Target: HTH iclR-type domain-containing protein from Sphingomonas, possibly a single domain of it.

Target sequence: MLPKELFAEPGWDLLLELFVADSNGHRLTARDVSDRANIPPTVLSRWLIHLTEIGFIVGDGDGNLDDLLTLSGKALDSIESVMSKANDLREAVS

Starting antibody Fv (heavy chain H:, light chain L:, each numbered sequentially): VH: EVQLQQSGADLVKPGASVKLSCTASGFTFSHYIMHWVKQRPEQGLEWIGRIVPAVGTAKYDPKFQGKATITTDTSSNTAYLQLSSLTSEDTAVYYCASDILEENELSIYWGQGTSVTVSS VL: DIQMTQSPASLSASVGETVTITCRASGNIDDLLAWYQQKQGKSPQLLVYSASNLADGVPSRFSGSGSGTQYSLKINSLQPEDFGSYYCQHDGINGITFGGGTKLEIK

Backbone model:
């Protein structure tokens, strides 16, 4: 479901920041993500290009750092599935 | 080691088309963005467009709409630039460059360039 | 949509001097700016990304600065290998724009 490479920084950090914000009813700009995840703007820009093309981020705006970022339903479902499986493994071990 | 190997120089006639290739090797990443850049003799750099090979969707600078077509063959890790209806303005060196999305730092590699000469 | 104005177009300097090249964007580009060096007959090489981050292997005599619409590349204590062409680049999500370039020549 999630591409294997998305578990490497900074793609995963970006997705997690957006997921947590969405879970709290908030939306973040690309600038907010860059600051929170400590991702250089150019590195973030490259990941946003890729994530938009594979359908994980619904693009809006002119591609600047003040654009609000929106996770797609596909992304939300995939992230929730990964988080659920990780939590199940922790509980089974403990 | 990551390498981008471009096809050899071309001498072509006005009105023809040419298809340049750029083959990536030396990395195991499934995520990268491939760009094409034009440089006329004694001139600056011009971005032509990019392609995300995982999806196959290309995006172009408006100046190159209708002139350039960017495609990929994922089985050979090769990107292509096709230029149509060639004129003397298309005489240039063409570079491919790749952003590789794996690390927390920017990873960008350039090909050696392909010279295209359009002569009558 | 973003246009990049790079100055000067050419610059003569001696080894050991300090030079500054500037780049102005037609609108705010939020530090999505890179600097490239190109030696004659060679591919461009990245010097700086995100306005101020030095790429791996780039000597510390190079530095990038600026924000918003105004950016600079500074080269302290020029070395013989620093002569060549320099380009700024806005590397936005919707497209890439290069500046017109600066040819740095030995005086």
């Amino acid at each position: 479901m999630l591409p294997k490479e998305l578990f490497a920084e900074p793609g995963w950090d970006l997705l997690l920041e957006l997921f947590v914000a969405d879970s709290n009813g908030h939306r973040l700009t690309a600038r907010d993500v860059s600051d929170r995840a400590n991702i250089p703007p150019t590195v973030l820009s490259r990941w946003l290009i890729h994530l938009t093309e594979i359908g994980f981020i619904v693009g809006d705006g002119d591609g600047n750092l003040d654009d609000l970022l929106t996770l797609s339903g596909k992304a939300l479902d995939s992230i929730e599935s990964v988080m659920s499986k990780a939590n199940d493994l922790r509980e089974a071990v403990s | 080691e990551v390498q981008l190997q471009q096809s050899g120089a071309d001498l072509v006639k006005p009105g023809a088309s040419v298809k340049l290739s750029c083959t990536a090797s030396g990395f195991t990443f499934s995520h990268y963005i491939m760009h094409w850049v034009k440089q006329r003799p004694e001139q600056g750099l011009e971005w032509i467009g990019r392609i995300v090979p995982a999806v196959g969707t290309a995006k172009y600078d408006p100046k190159f709409q209708g002139k350039a077509t960017i495609t990929t063959d994922t089985s050979s890790n090769t990107a292509y630039l096709q230029l149509s209806s060639l004129t003397s303005e298309d005489t240039a060196v063409y570079y491919c460059a790749s952003d590789i999305l794996e690390e927390n730092e920017l990873s960008i590699y350039w090909g050696q360039g392909t010279s295209v000469t359009v002569s009558s | 949509d973003i246009q990049m104005t790079q100055s000067p177009a050419s610059l003569s300097a001696s080894v050991g001097e300090t030079v500054t090249i500037t780049c102005r964007a037609s609108g705010n580009i939020d530090d999505l700016l890179a600097w490239y060096q190109q030696k004659q007959g060679k591919s461009p090489q990245l010097l700086v990304y995100s306005a101020s981050n030095l790429a791996d292997g780039v000597p510390s005599r190079f530095s990038g600065s600026g924000s918003g619409t105004q950016y600079s590349l500074k080269i302290n204590s020029l070395q013989p290998e620093d002569f060549g062409s320099y380009y700024c680049q806005h590397d936005g999500i919707n497209g890439i724009t290069f500046g017109g370039g600066t040819k740095l020549e030995i005086k």

All structures and binding effects described here are computed predictions, not measurements.

## Step 1: CDR-H3 and CDR-L3

H:L101T/H:E103V/H:L106R/L:I93L ranks far lower than the starting design, which remains the baseline. Before the swaps, H:L101 rests against R46, W47 and H50 (unprefixed residues are the target's), H:L106 against T42 and R46, and L:I93 against S45, L48 and G63. H:E103 only grazes the surface. The variant has no reliable pose. An arginine near R46 may be repelled, but the swaps cannot be judged separately.

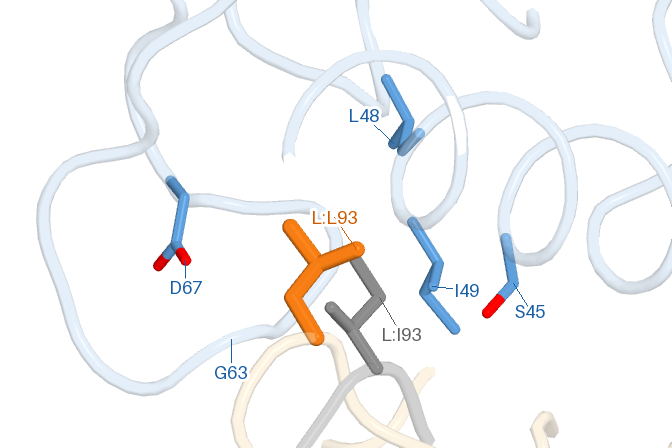
L:I93L near S45, L48, I49 and G63, with the old side chain gray, the new one orange and target residues blue. Here and below, any dashes link polar atoms that lie close in one sampled model; the text counts only contacts that most of the models share.

## Step 2: CDR-L1 and the light framework

L:L32M/L:Y49R ranks far lower and is dropped. In the baseline, L:L32 sits against P41 and L:Y49 against P40. The variant cannot be placed with confidence. Proline rings offer nonpolar surface, which leucine and tyrosine may cover better than flexible methionine and charged arginine.

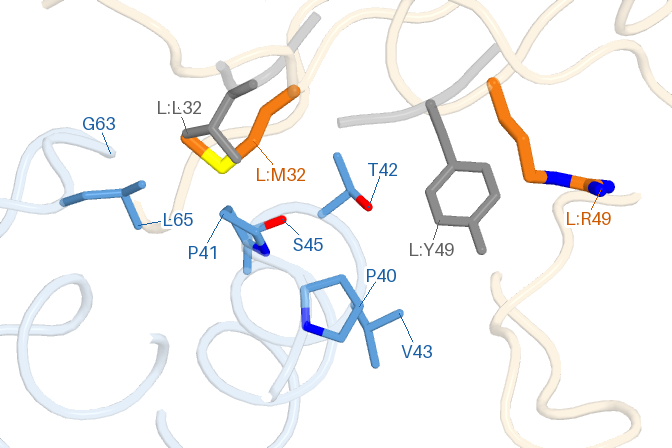
L:L32M/L:Y49R beside P40, P41 and T42.

## Step 3: CDR-H3

With H:L101P/H:E103D, the design ranks lower, so the baseline stands. Where leucine covers R46, W47 and H50, proline merely brushes V43 and R46. H:D103 loses the glutamate's faint contacts with P10, V43 and W47. Lost packing on the target helix is a plausible cause, and proline may also distort the loop.

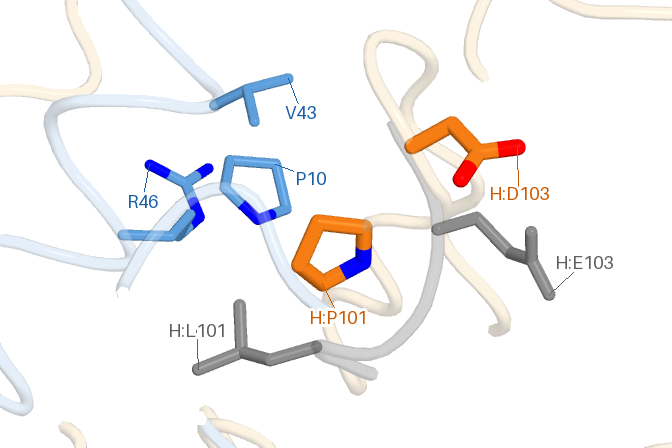
H:L101P/H:E103D near P10, V43 and R46, with the old binder laid onto the new pose.

## Step 4: CDR-H3 and CDR-L1

H:L101Y/L:D30Y ranks higher and becomes the baseline. H:Y101 keeps the packing against R46 and W47, and adds a hydrogen bond to H50 and a backbone hydrogen bond to W47. H:H31 also gains a backbone hydrogen bond to H50.

L:D30 has a salt bridge with R31 and a hydrogen bond to the L65 backbone, but lies close to the like charge of D66. Tyrosine instead spreads over R31, N64, L65 and D66 and hydrogen-bonds to D66. Both rings combine broad packing with a polar tip, and either could account for the gain.

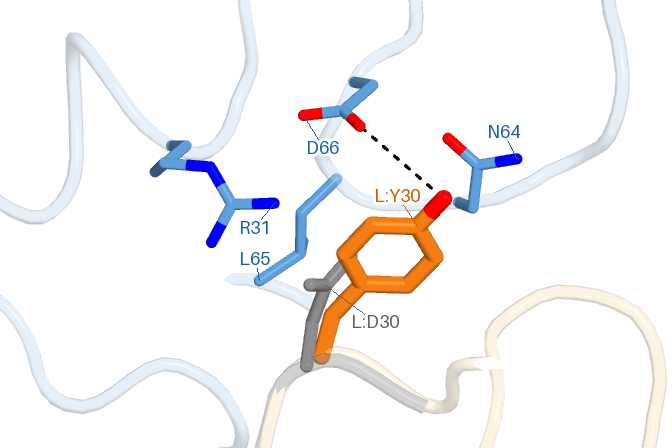
L:D30Y among R31, N64, L65 and D66.

## Step 5: CDR-H2 and CDR-L2

The pair H:V55L/L:S50I ranks far lower and is discarded. H:V55 lies against E53 and I54, while L:S50 hydrogen-bonds to both the side chain and backbone of T42. No dependable pose emerges for the variant. Isoleucine lacks a hydroxyl and may crowd this close polar fit, though the larger leucine could contribute too.

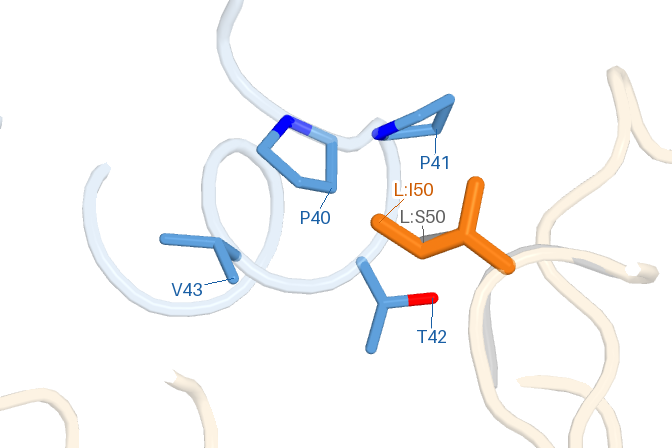
L:S50I near P40, P41, T42 and V43, with the variant laid onto the earlier pose.

## Step 6: CDR-H2 and CDR-H3

H:T57S/H:N104Y ranks higher, and both swaps carry forward. H:S57 forms a hydrogen bond to E53, which threonine hardly reaches. H:N104 contacts P40 and bonds to the N38 backbone. Tyrosine keeps P40, extends over P10 and I39, and bonds to D13 instead. Its ring appears well suited to crossing a nonpolar patch and presenting a hydroxyl to a carboxylate, but its share of the gain is not isolated.

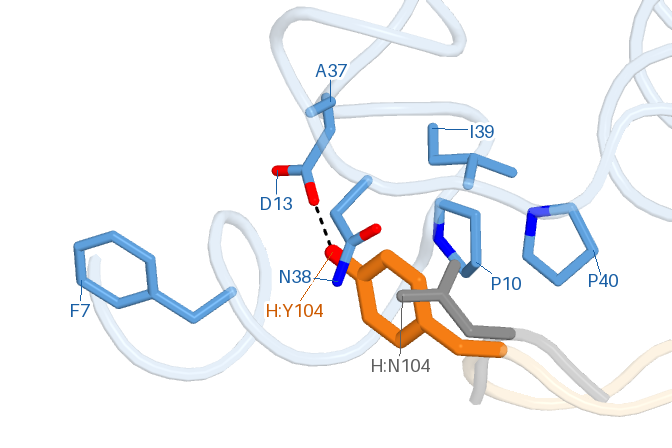
H:N104Y with P10, D13, N38, I39 and P40.

## Step 7: CDR-H3 and CDR-L1

H:E103D/L:Y30D ranks about level with the baseline and is not adopted. H:D103 trades slight contact with P10 and V43 for a place near the like charge of E9. L:D30 gives up the ring's broad packing and recovers its R31 salt bridge and L65 backbone bond, again close to D66. H:Y101 picks up a backbone bond to W47. Either residue seems workable at L:30, which hints that H:Y101 matters more in step 4.

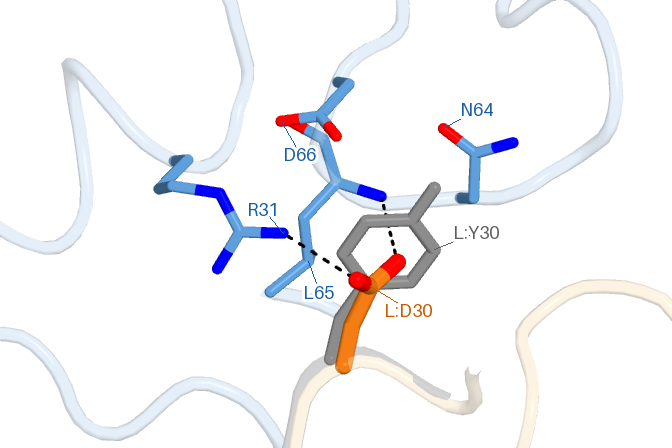
L:Y30D beside R31, N64, L65 and D66.

## Step 8: CDR-H2 and CDR-L2

Swapping in H:S57W/L:N53G gives a design that ranks lower, and neither swap is kept. Tryptophan loses the serine's hydrogen bond to E53 and only skims that residue. Glycine removes a marginal contact with P40. The missing bond is a likely cost, although glycine could also loosen CDR-L2.

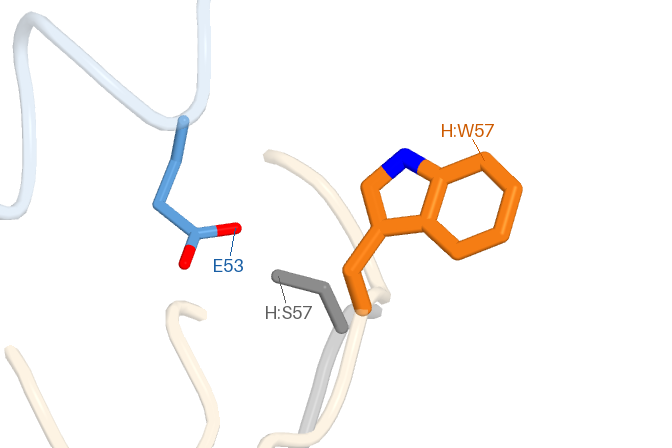
H:S57W next to E53.

## Step 9: CDR-L1 and the light framework

L:L32N/L:Y49D ranks lower, leaving the baseline unchanged. L:N32 retains P41 and T42 and hydrogen-bonds to S45, but loses L65. L:D49 replaces light contact with P40 and T42 by a hydrogen bond to T42. Elsewhere, L:D91 gains a backbone bond to S45, while L:Y30 loses N64 and L:I93 loses S45. The added bonds apparently do not repay the lost packing and the cost of stripping water from polar groups.

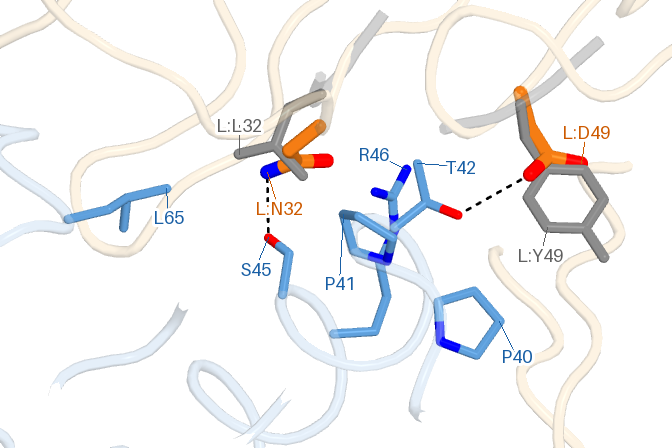
L:L32N/L:Y49D around P40, P41, T42, S45 and L65.

## Step 10: CDR-H2 and CDR-H3

Together, H:A54S/H:V55T/H:D99E/H:I108T ranks higher and sets a new baseline. H:S54, like alanine, just brushes H50. H:T55 keeps E53 but leaves I54. H:E99 preserves the packing and salt bridge with R46, and H:108 has no stable target contact in either form.

The new contacts arise elsewhere: H:S57 packs against E53, H:Y104 reaches E9, and H:Y101 makes its backbone bond to W47. The loops may settle slightly differently, but the contacts do not single out a responsible swap.

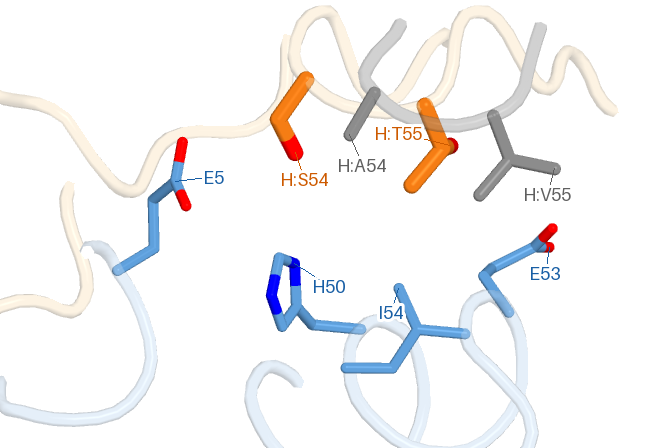
H:V55T/H:A54S near E5, H50, E53 and I54.

## Step 11: CDR-H2 and CDR-H3

H:R50V/H:L106P ranks far lower and is set aside. In the baseline, H:R50 forms a salt bridge with E53 and H:L106 leans on T42. The variant yields no trustworthy pose. Valine cannot pair with the acid, and proline may bend CDR-H3 out of shape, so either could be costly.

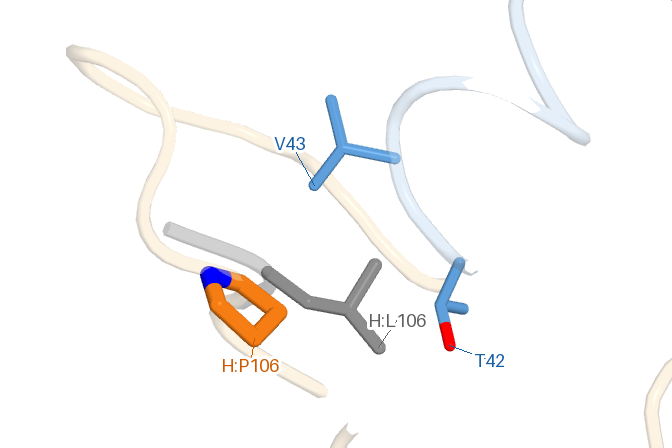
H:L106P near T42 and V43, with the variant laid onto the earlier pose.

## Step 12: CDR-H3 and CDR-L1

With H:Y101R/L:Y30I, the design ranks far lower, and the baseline holds. The swaps remove one ring from R46, W47 and H50 and another from N64, L65 and D66, along with a hydrogen bond to N64. The new pose is too uncertain to read. Arginine near R46 suggests charge repulsion, as in step 1, while isoleucine offers neither of the polar groups seen earlier at L:30.

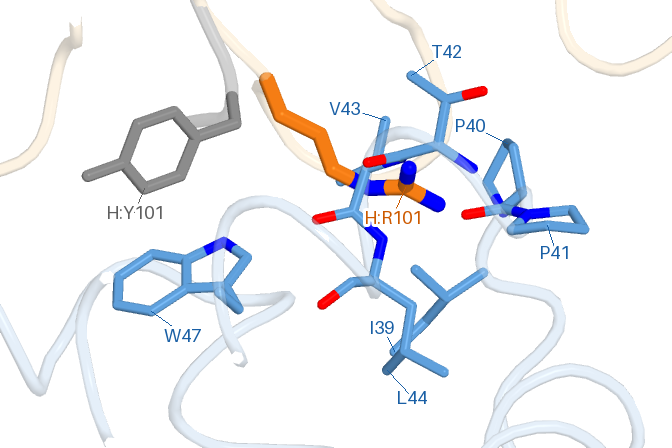
H:Y101R near I39, P40, V43 and W47, with the variant laid onto the earlier pose.

## Step 13: CDR-H2 and CDR-L1

H:S57P/L:L32I ranks far lower and goes no further. Proline loses the hydrogen bond to E53 and scarcely meets it. Isoleucine holds P41 and L65 but gives up T42 and S45. Nearby, H:L106 shifts from T42 to R46, L:Y49 loses P40, and L:S50 loses its packing against P41. H:R50 gains I49 and H:T55 gains I54. The pattern suggests a looser fit along P40–T42, on top of the lost E53 bond.

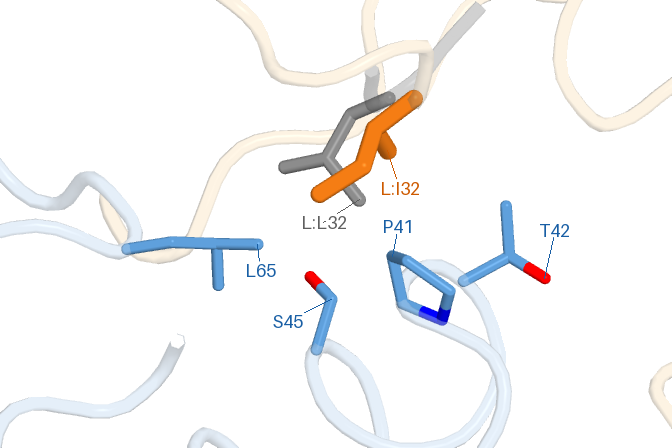
L:L32I among P41, T42, S45 and L65.

## Step 14: CDR-H3

The ranking is essentially unchanged by H:E99D/H:L106Y, so the baseline stays. Aspartate maintains the R46 salt bridge, and tyrosine meets T42 as leucine does. H:S30 gains packing with E5, H:V52 with E53, and L:Y30 bonds to D66. In exchange, H:H31 loses its E5 backbone bond, H:S57 its E53 packing, and H:Y101 its W47 bond. Both swapped positions seem to tolerate a change in size when the chemistry stays similar.

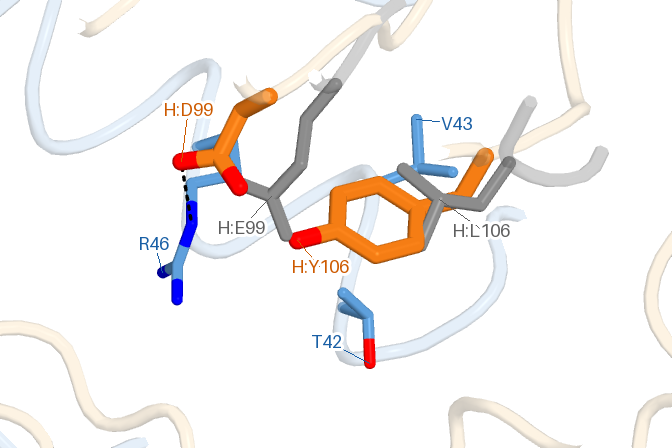
H:L106Y/H:E99D beside T42, V43 and R46.

## Step 15: The heavy-chain CDRs

H:S30F/H:S54T/H:Y104T/H:E105S ranks far lower and is not kept. H:Y104 covers E9, P10 and I39 and bonds to D13, whereas threonine only grazes I39, P40 and V43. H:F30 loses a faint E5 contact, and H:54 and H:105 remain marginal. The H:H31 bond to E5, H:S57 packing with E53 and H:Y101 bond to W47 also disappear. Losing the tyrosine's reach is the likeliest explanation, though it is not tested alone.

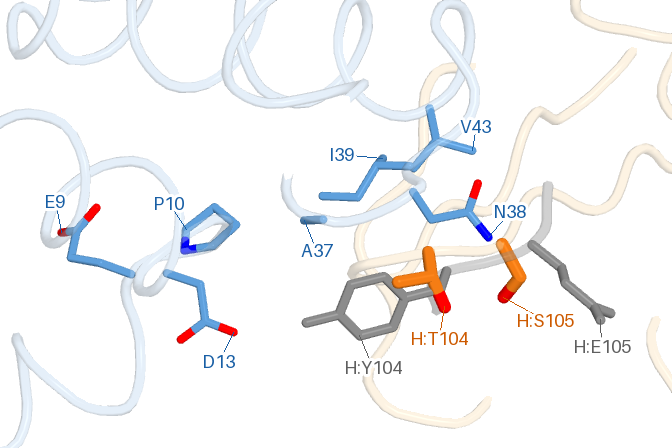
H:Y104T/H:E105S near E9, P10, D13, I39 and V43.

## Step 16: CDR-H1, CDR-H3 and CDR-L1

The combination H:H31N/H:E99D/H:Y101L/L:Y30D ranks far lower and is dropped. H:N31 keeps W47 and bonds to H50 but loses E5. H:L101 still covers R46, W47 and H50, without the backbone bond to W47. H:D99 retains the R46 salt bridge, and L:D30 trades its N64 contacts for the R31 salt bridge, close to D66 again. H:V52 gains E53 and H:T55 gains I54, while H:S57 loses packing with E53, and L:L32 with T42 and S45.

H:E99D and L:Y30D each appear in an earlier step with little net effect. Suspicion therefore falls on H:H31N and H:Y101L, though the swaps may interact.

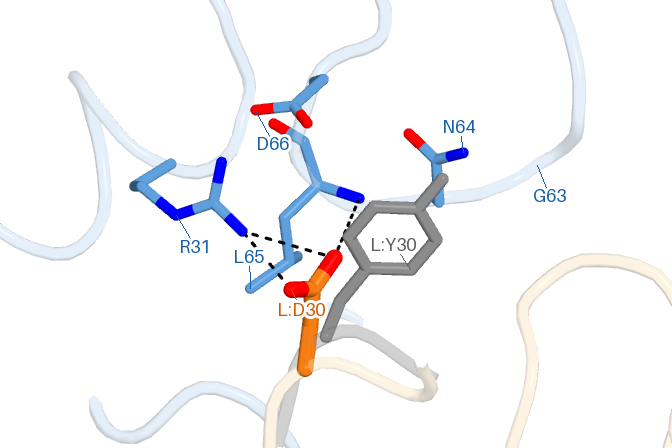
L:Y30D with R31, G63, N64, L65 and D66.

## Final design

The step 10 baseline is the best overall. It carries H:A54S/H:V55T/H:T57S/H:D99E/H:L101Y/H:N104Y/H:I108T/L:D30Y and ranks far higher than the start, with a moderately confident predicted interface.

Final sequence: VH: EVQLQQSGADLVKPGASVKLSCTASGFTFSHYIMHWVKQRPEQGLEWIGRIVPSTGSAKYDPKFQGKATITTDTSSNTAYLQLSSLTSEDTAVYYCASEIYEEYELSTYWGQGTSVTVSS VL: DIQMTQSPASLSASVGETVTITCRASGNIYDLLAWYQQKQGKSPQLLVYSASNLADGVPSRFSGSGSGTQYSLKINSLQPEDFGSYYCQHDGINGITFGGGTKLEIK

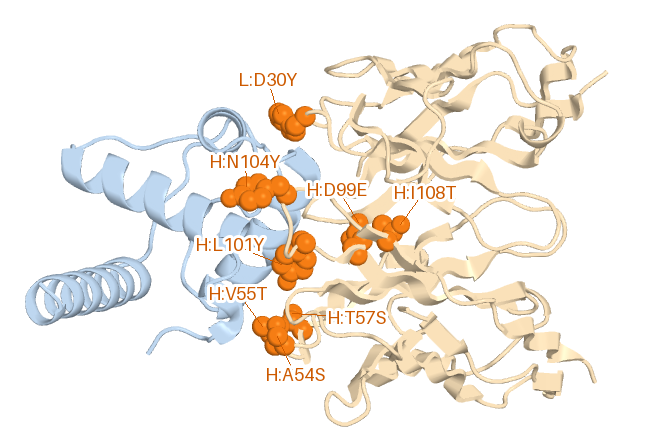
The final complex, with the target pale blue, the binder pale orange and side chains that differ from the start as orange spheres.

## What the predictions favor

The modelled interface centres on the target helix from P41 to I54. Every step combines swaps, so preferences at single positions are inferred.

Around R46, the predictions favor acids at H:99 and L:91, with either glutamate or aspartate at H:99, and packing from H:I33 and L:I93. They favor tyrosine at H:101 over R46, W47 and H50, and at H:104 across P10 and I39 to D13. H:H31 links E5 and W47. E53 is best met by a positive charge at H:50 and a small hydrogen-bond donor at H:57.

Along P40–T42, the favored set is leucine at L:32, tyrosine at L:49, serine at L:50, and leucine or tyrosine at H:106. Beside the N64–D66 loop, L:30 appears to accept tyrosine or aspartate.

The predictions argue against arginine near R46, proline at H:57, H:101 or H:106, bulky replacements for the serines at H:57 and L:50, smaller residues at H:101 and H:104, and trading the nonpolar cover of P40 and P41 for polar contacts.